Side-chain substitutions in a minibinder against Vibrio TfoX

The site on the Vibrio DNA transformation protein TfoX posed a mixed chemical problem: a binder had to cover aromatic and aliphatic side chains from strands and helices while accommodating the charges, hydroxyls and backbone groups around them. All structures and effects described here came from computation, not from experiment.

Target sequence: MERENFDTKSIFGDIGLFWQDAMFALISTNHIYIRGGGVLDEKLNDLNCSKYVFVKKQSISKVNYYDITELFQSGYPYLGELISRSKALAIFQKKQKYALSNRRLRDLPNLHLTIERMMKKSGIPDVATFFKLGALKAFIKVRQLYGTTTDIKLLWKFVGAIEEVHWKLIPERRKQQLLNECCILIETEEG

Starting 85-residue minibinder: GSKDDDEEDEEDQEEFEKIQMKFRKKMAKVNKKGDAKDVRKAFRDFLEDIEEFAKRSGKISKFRLKFVIFIVKILMEDLEKEDDN

This is the structural model for those sequences.
């Protein structure tokens, strides 16, 4: 168990801060950034932190970072909590990325061999591609190949596969929201 | 004699890299053994090295080191909480 592994690395004159090999902060000459994600994105936007997208040389990671320089210099009292959440999210995202590389589509909840074959035939060959697309876009890609008779339950199965929940447990209100979004995306792509 | 800002920044970067390497070597040994007391000591030593370096570093390095110090203190507080009975 690699528990206490803080590290710093030079990145073109900047300093990256890592916990368990996951970068969660970056220090430039005059600016300090922390990694965003999920609910943290909304919080950092509410605090008026400028967003910056870091693209590595390999272009395999596209992660939003937020400028917290003013929060740090002003002594914002909850900055420590934001940083701890950023660290936790960075670790989670790294573990999720690793799990994606080692799992087959049919290993995800709600998915099985037949669905895996449909997804691959539709241009979704692996878990990494599936998670990049998200459930809505993945469903639309399958629908584009297999036609408008594609069962809407497949959308619920995709949502559950990403969220690690059985598709029947998805709340009805959320299903309605997803249906509305799906209809909008289908109209945009077909119109 | 006096130095220009670019030369002073290069010296500061080399000094910071030495402190980082010292910390990495300590953490490699301590993490293999897994003793929480040794982990806390390694972090404390790292913090002391950074704080001492910050006293003599240039303005740009001081800003960057202040944030590293802030982060290390947060991490140390988390380690202290894990050890509470």
């Amino acid at each position: 168990m690699e528990r206490e592994n803080f590290d710093t690395k030079s990145i073109f004159g900047d300093i990256g801060l890592f916990w368990q090999d996951a970068m969660f902060a970056l220090i430039s000459t005059n600016h300090i950034y922390i990694r965003g994600g999920g609910v943290l994105d909304e919080k950092l936007n509410d605090l008026n932190c400028s967003k910056y997208v870091f693209v590595k040389k390999q272009s395999i990671s596209k992660v939003n970072y937020y400028d917290i320089t003013e929060l740090f210099q002003s002594g914002y009292p909850y900055l420590g909590e934001l940083i701890s959440r950023s660290k936790a999210l960075a670790i989670f995202q790294k573990k999720q990325k690793y799990a994606l590389s080692n799992r087959r589509l049919r290993d995800l909840p709600n998915l099985h061999l037949t669905i895996e074959r449909m997804m691959k035939k539709s241009g979704i060959p692996d878990v990494a591609t599936f998670f990049k697309l998200g459930a809505l876009k993945a469903f639309i890609k399958v629908r584009q190949l297999y036609g408008t008779t594609t069962d809407i339950k497949l959308l619920w199965k995709f949502v559950g596969a990403i969220e690690e929940v059985h598709w029947k447990l998805i709340p009805e209100r959320r299903k309605q929201q997803l249906l509305n979004e799906c209809c909008i995306l289908i109209e945009t792509e077909e119109g | 004699g006096s130095k220009d800002d670019d030369e002073e920044d290069e010296e500061d970067q080399e000094e910071f890299e030495k402190i980082q390497m010292k910390f990495r070597k300590k953490m490699a040994k301590v993490n293999k053994k897994g003793d929480a007391k040794d982990v806390r000591k390694a972090f404390r030593d790292f913090l002391e090295d950074i704080e001492e370096f910050a006293k003599r570093s240039g303005k740009i390095s001081k800003f960057r080191l202040k944030f590293v110090i802030f982060i290390v203190k947060i991490l140390m507080e988390d380690l202290e909480k894990e050890d509470d009975n």

In the starting model, binder helix 4 lay across the nonpolar patch, with further contacts from helices 2 and 3. Each mutant was made from, and compared with, the incumbent, the best design up to that point. All substitutions were in the binder.

1. R64K+E82A altered helix 4, where R64 had hydrogen-bonded to the backbone of target G13 and lain against I15 and I27; binder E82 had no stable contact. Predicted binding was essentially unchanged, and the starting design was retained. K64 preserved those contacts and added target S28, suggesting that either long, basic side chain suited this position.

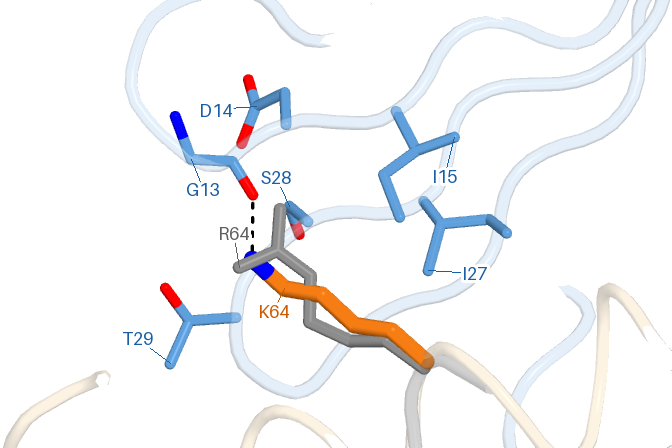
R64K near target G13, I15, I27 and S28, with the old binder laid onto the new pose (old side chain gray, new orange, target residues blue). In every panel, a dashed line is a polar contact in that particular model; the text follows the consensus of the predictions, so the two can differ.

2. In N31H+F70Y, the outgoing N31 of helix 2 had only grazed target E2, E4 and N5, while F70 of helix 4 had rested on target F72, L79 and I83. The mutant scored level with the incumbent and was not kept. H31 reached target R3 and N5 and bonded to the E4 backbone; Y70 kept its packing and bonded to the target G80 backbone. These hydrogen bonds may only have repaid the cost of displacing water.

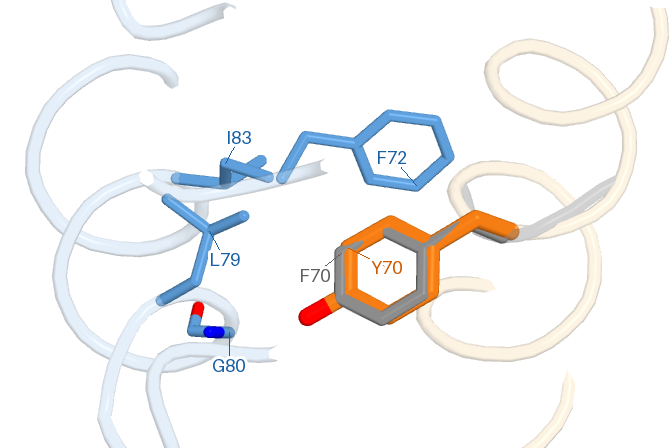
F70Y beside target F72, L79, G80 and I83.

3. F16W+M27A replaced two helix 2 residues: F16, which lay against target I15, and M27, which had no regular partner. The predicted effect was negative. Both new residues merely brushed the target, and binder R64 also lost target I15. The larger indole may have fitted poorly, although the loss of methionine could have contributed.

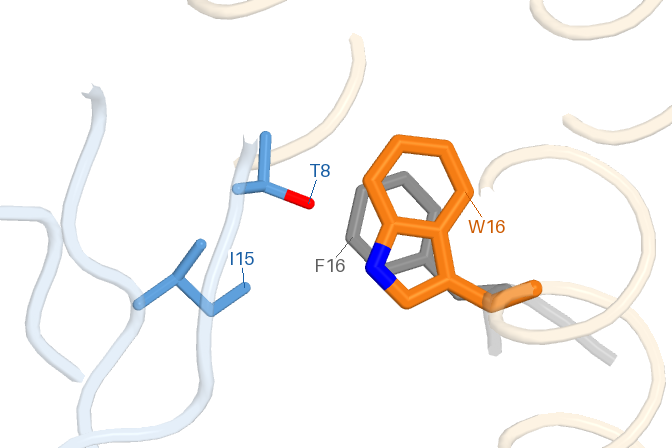
F16W with target T8 and I15.

4. Q20E+F67Y changed Q20 of helix 2, hydrogen-bonded to the side chain and backbone of target T8, and F67 of helix 4, surrounded by target L17, I27, I32, I68, F72 and I83. Predicted binding was reduced. E20, lacking an amide donor, lost the backbone bond. Y67 bonded to the target N30 backbone but left L17, I68 and I83, as if its hydroxyl had drawn the ring away from the nonpolar pocket.

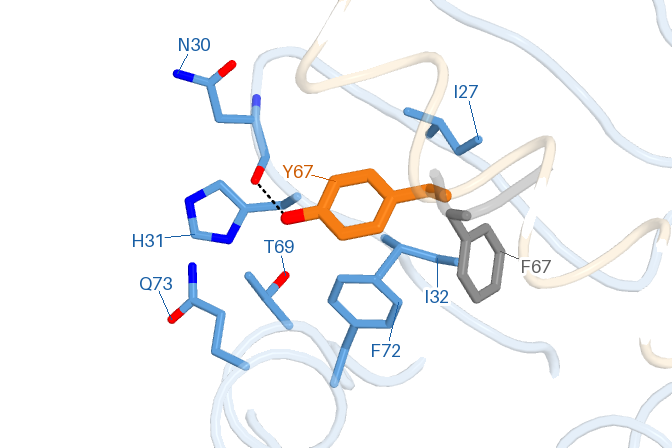
F67Y among target I27, N30, H31, I32 and F72.

5. V39H+F67Y paired the same pocket substitution with one at V39, a helix 3 residue without a lasting target contact. This mutant scored below the incumbent. H39 scarcely reached target E4, and Y67 again lost target L17, I68 and I83. The repeated pattern suggested a poor fit for tyrosine, though it was never tested alone.

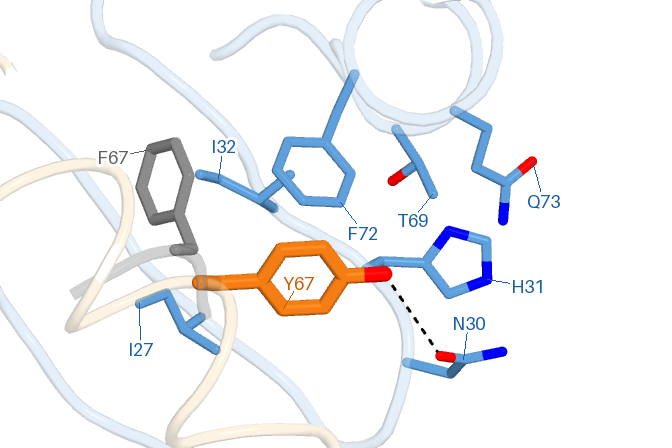
F67Y with target I27, I32, T69 and F72.

6. F43A+E82F replaced F43 of helix 3, which touched target F6, and the non-contacting E82. The predicted effect was strongly negative. Neither new residue engaged the target consistently. Alanine was probably too small to cover target F6 or support the binder's own core, but a penalty from F82 could not be excluded.

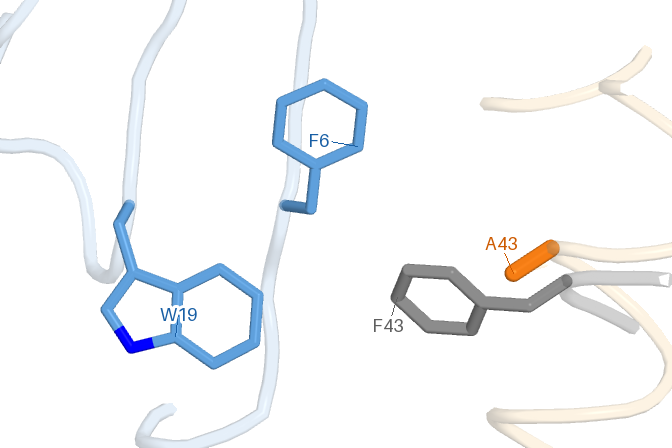
F43A near target F6 and W19.

7. F23Y+F67E involved F23 of helix 2, another neighbour of target F6, and the pocket residue F67. The mutant scored far below the incumbent. It could not be placed reliably on the target, so no contacts could be assigned. Burying a carboxylate among nonpolar side chains was a plausible obstacle; the role of Y23 remained unknown.

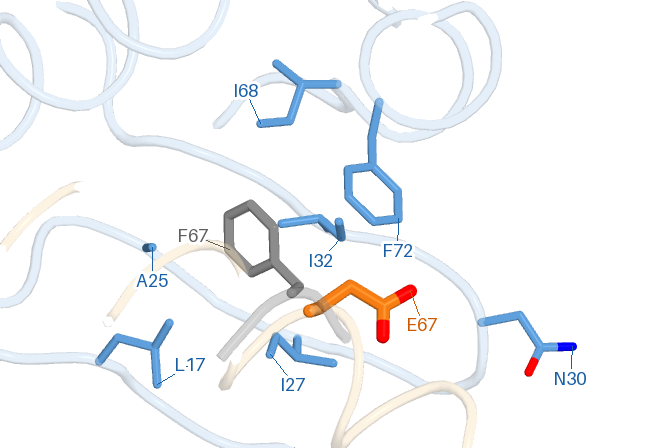
F67E with target L17, I27, I32, I68 and F72.

8. N31Q+R64L revisited the lightly contacting N31 and R64, the partner of target G13, I15 and I27. The mutant was predicted to bind more weakly. Q31 met target R3 and bonded to the E4 backbone. L64 still touched target I15 and I27 but could not donate the hydrogen bond to G13, a possible cause alongside lost packing by binder F16, Q20 and I60.

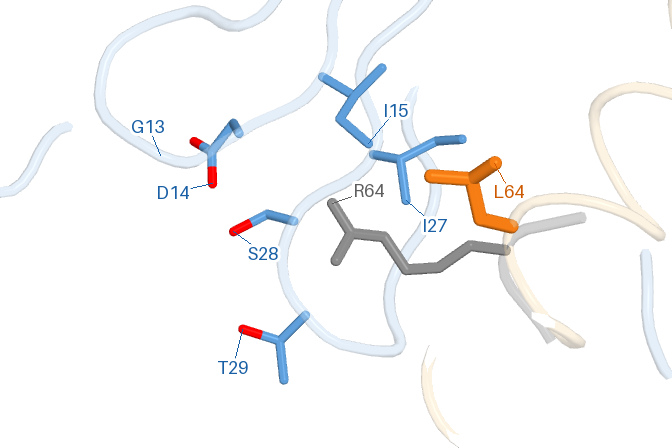
R64L beside target G13, I15 and I27.

9. R64L+D78L combined that leucine with replacement of D78 in helix 4, which had formed a salt bridge with target K87. Predicted binding was sharply reduced. The bond to target G13 disappeared again, and L78 only skimmed target S84 and K87. Giving up both polar interactions with little new packing may have explained the larger drop.

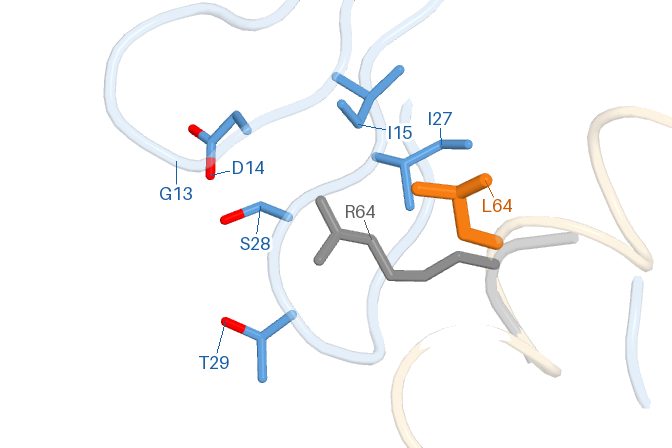
R64L near target G13, D14, I15 and I27.

10. R64K+L75R changed the partner of target G13 together with L75 of helix 4, which had lain against target F6, W19 and K87. The predicted effect was positive, and this mutant became the incumbent. K64 behaved as in mutant 1. R75 stayed against target W19 and formed a salt bridge with E4, although the bridge from binder D78 to target K87 was lost. Since mutant 1 had brought no gain, the new charge pair was a plausible explanation, but L75R was not tested alone.

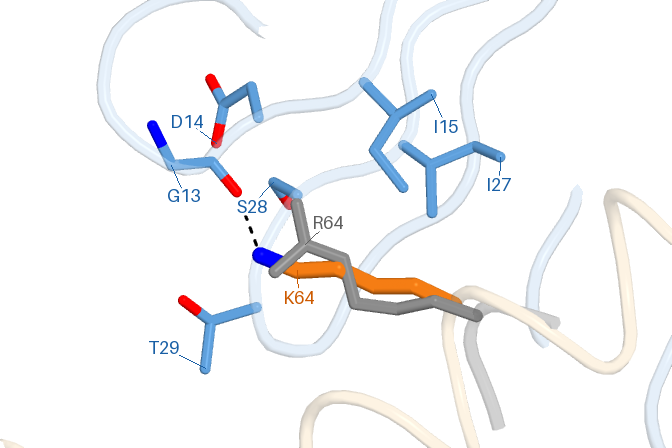
R64K with target G13, I15, I27 and S28.

11. R24W+K64L replaced R24 of helix 2, which paired with target D7 and bonded to the T8 backbone, and K64, the donor to target G13. Much weaker binding was predicted. W24 made only glancing contact with target N5 and F6, while L64 kept just target I15 and I27. Extra nonpolar contacts elsewhere apparently could not offset the missing salt bridge and backbone bonds.

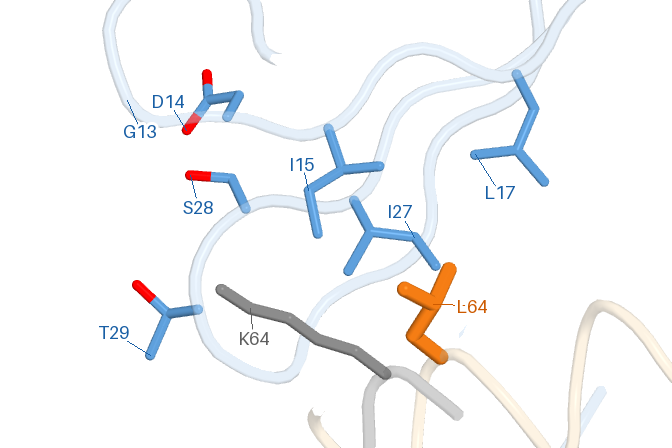
K64L among target G13, I15, L17, I27 and S28.

12. Q20I+R75N altered Q20, by then hydrogen-bonded to target T8 and S10, and R75, the partner of target E4 and W19. The result scored far below the incumbent. I20 touched target T8 without hydrogen bonding. N75 kept target W19 and bonded to K87 but lost E4. Either loss of polar pairing, or both, could have been responsible.

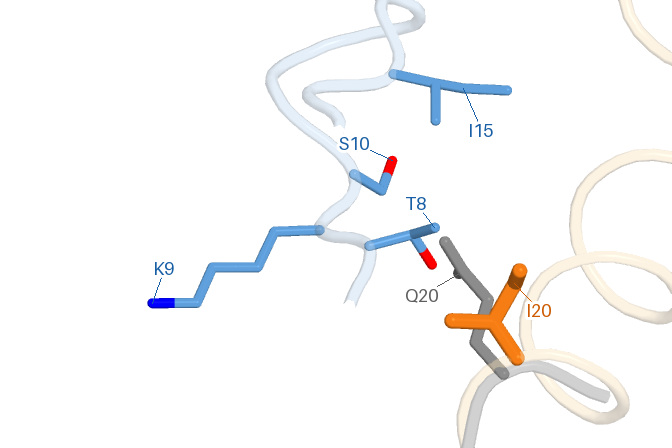
Q20I beside target T8, K9, S10 and I15.

13. K64N+F67E changed the helix 4 residues that bonded to target G13 and filled the nonpolar pocket. Predicted binding was greatly reduced, and no dependable binding arrangement emerged. As in mutant 7, charge in the pocket was a likely cause, possibly compounded by the shorter N64.

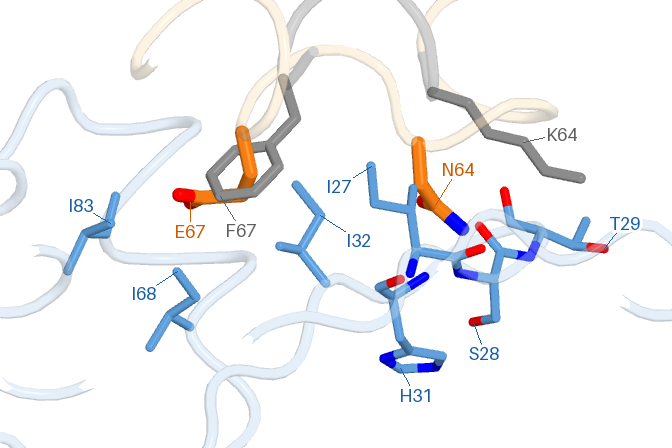
K64N+F67E laid onto the earlier design's pose, with target I27, S28, I32, I68 and I83.

14. M27K+F43M replaced M27, which in the incumbent touched target E4, and F43, which touched target E4 and F6. Predicted binding was improved, and both substitutions were carried forward. K27 kept its contact, bonded to the target F6 backbone and formed a salt bridge with D7. M43 retained both neighbours. Lysine plausibly complemented the acidic edge while methionine supplied packing that alanine could not, though their contributions were not separated.

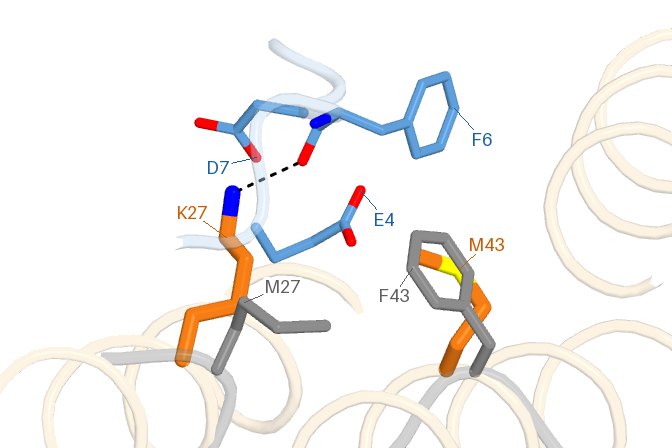
M27K+F43M with target E4, F6 and D7.

15. I60P+F67K altered I60 of helix 4, which rested on target T29, and the pocket residue F67. The predicted effect was large and negative. The modelled complex was too uncertain for contacts to be read. Positive charge probably suited the pocket no better than negative charge, and proline may also have disturbed the helix.

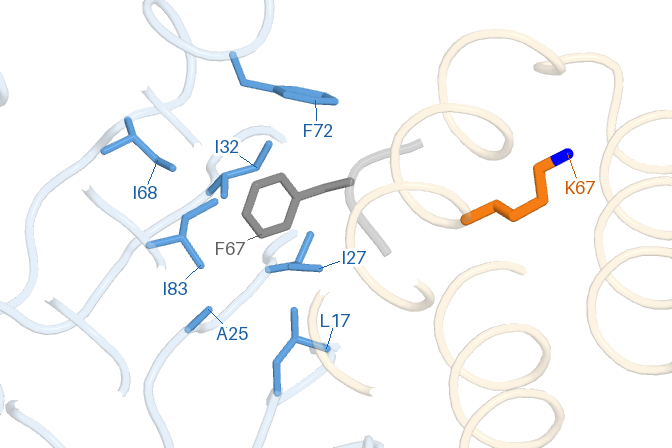
F67K laid onto the earlier design's pose, with target L17, I27, I32, I68, F72 and I83.

The best design overall was mutant 14, carrying M27K+F43M+R64K+L75R. It scored far above the starting design, and its interface was predicted with confidence.

Final sequence: GSKDDDEEDEEDQEEFEKIQMKFRKKKAKVNKKGDAKDVRKAMRDFLEDIEEFAKRSGKISKFKLKFVIFIVKIRMEDLEKEDDN

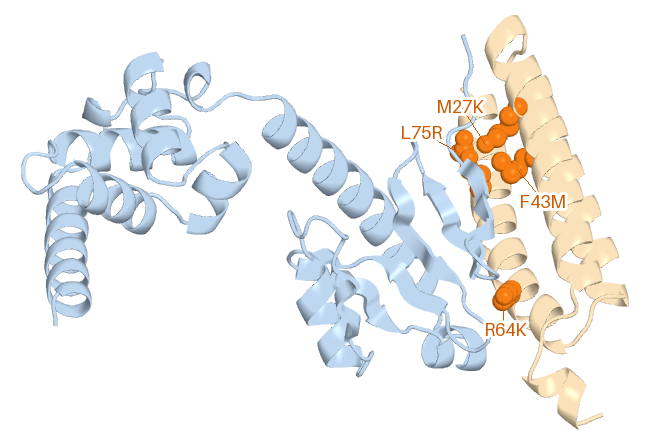
The final complex, with the target pale blue, the binder pale orange and side chains differing from the start as orange spheres.

The predictions favored a nonpolar centre bordered by matched polar groups. Binder F67 filled the pocket, supported by F63, F70 and I71; position 70 tolerated tyrosine, and position 43 suited a sizeable nonpolar side chain against target F6. At the border, the favored binder residues were glutamine at 20 for target T8 and S10, lysine or arginine at 64 for the target G13 backbone, and basic side chains at 24, 27 and 75 for target D7 and E4. With the caveat that substitutions came in pairs, the predictions argued against a hydroxyl or charge at binder position 67, alanine at 43, tryptophan at 16, and nonpolar replacements for the hydrogen-bond donors at 20, 24 and 64.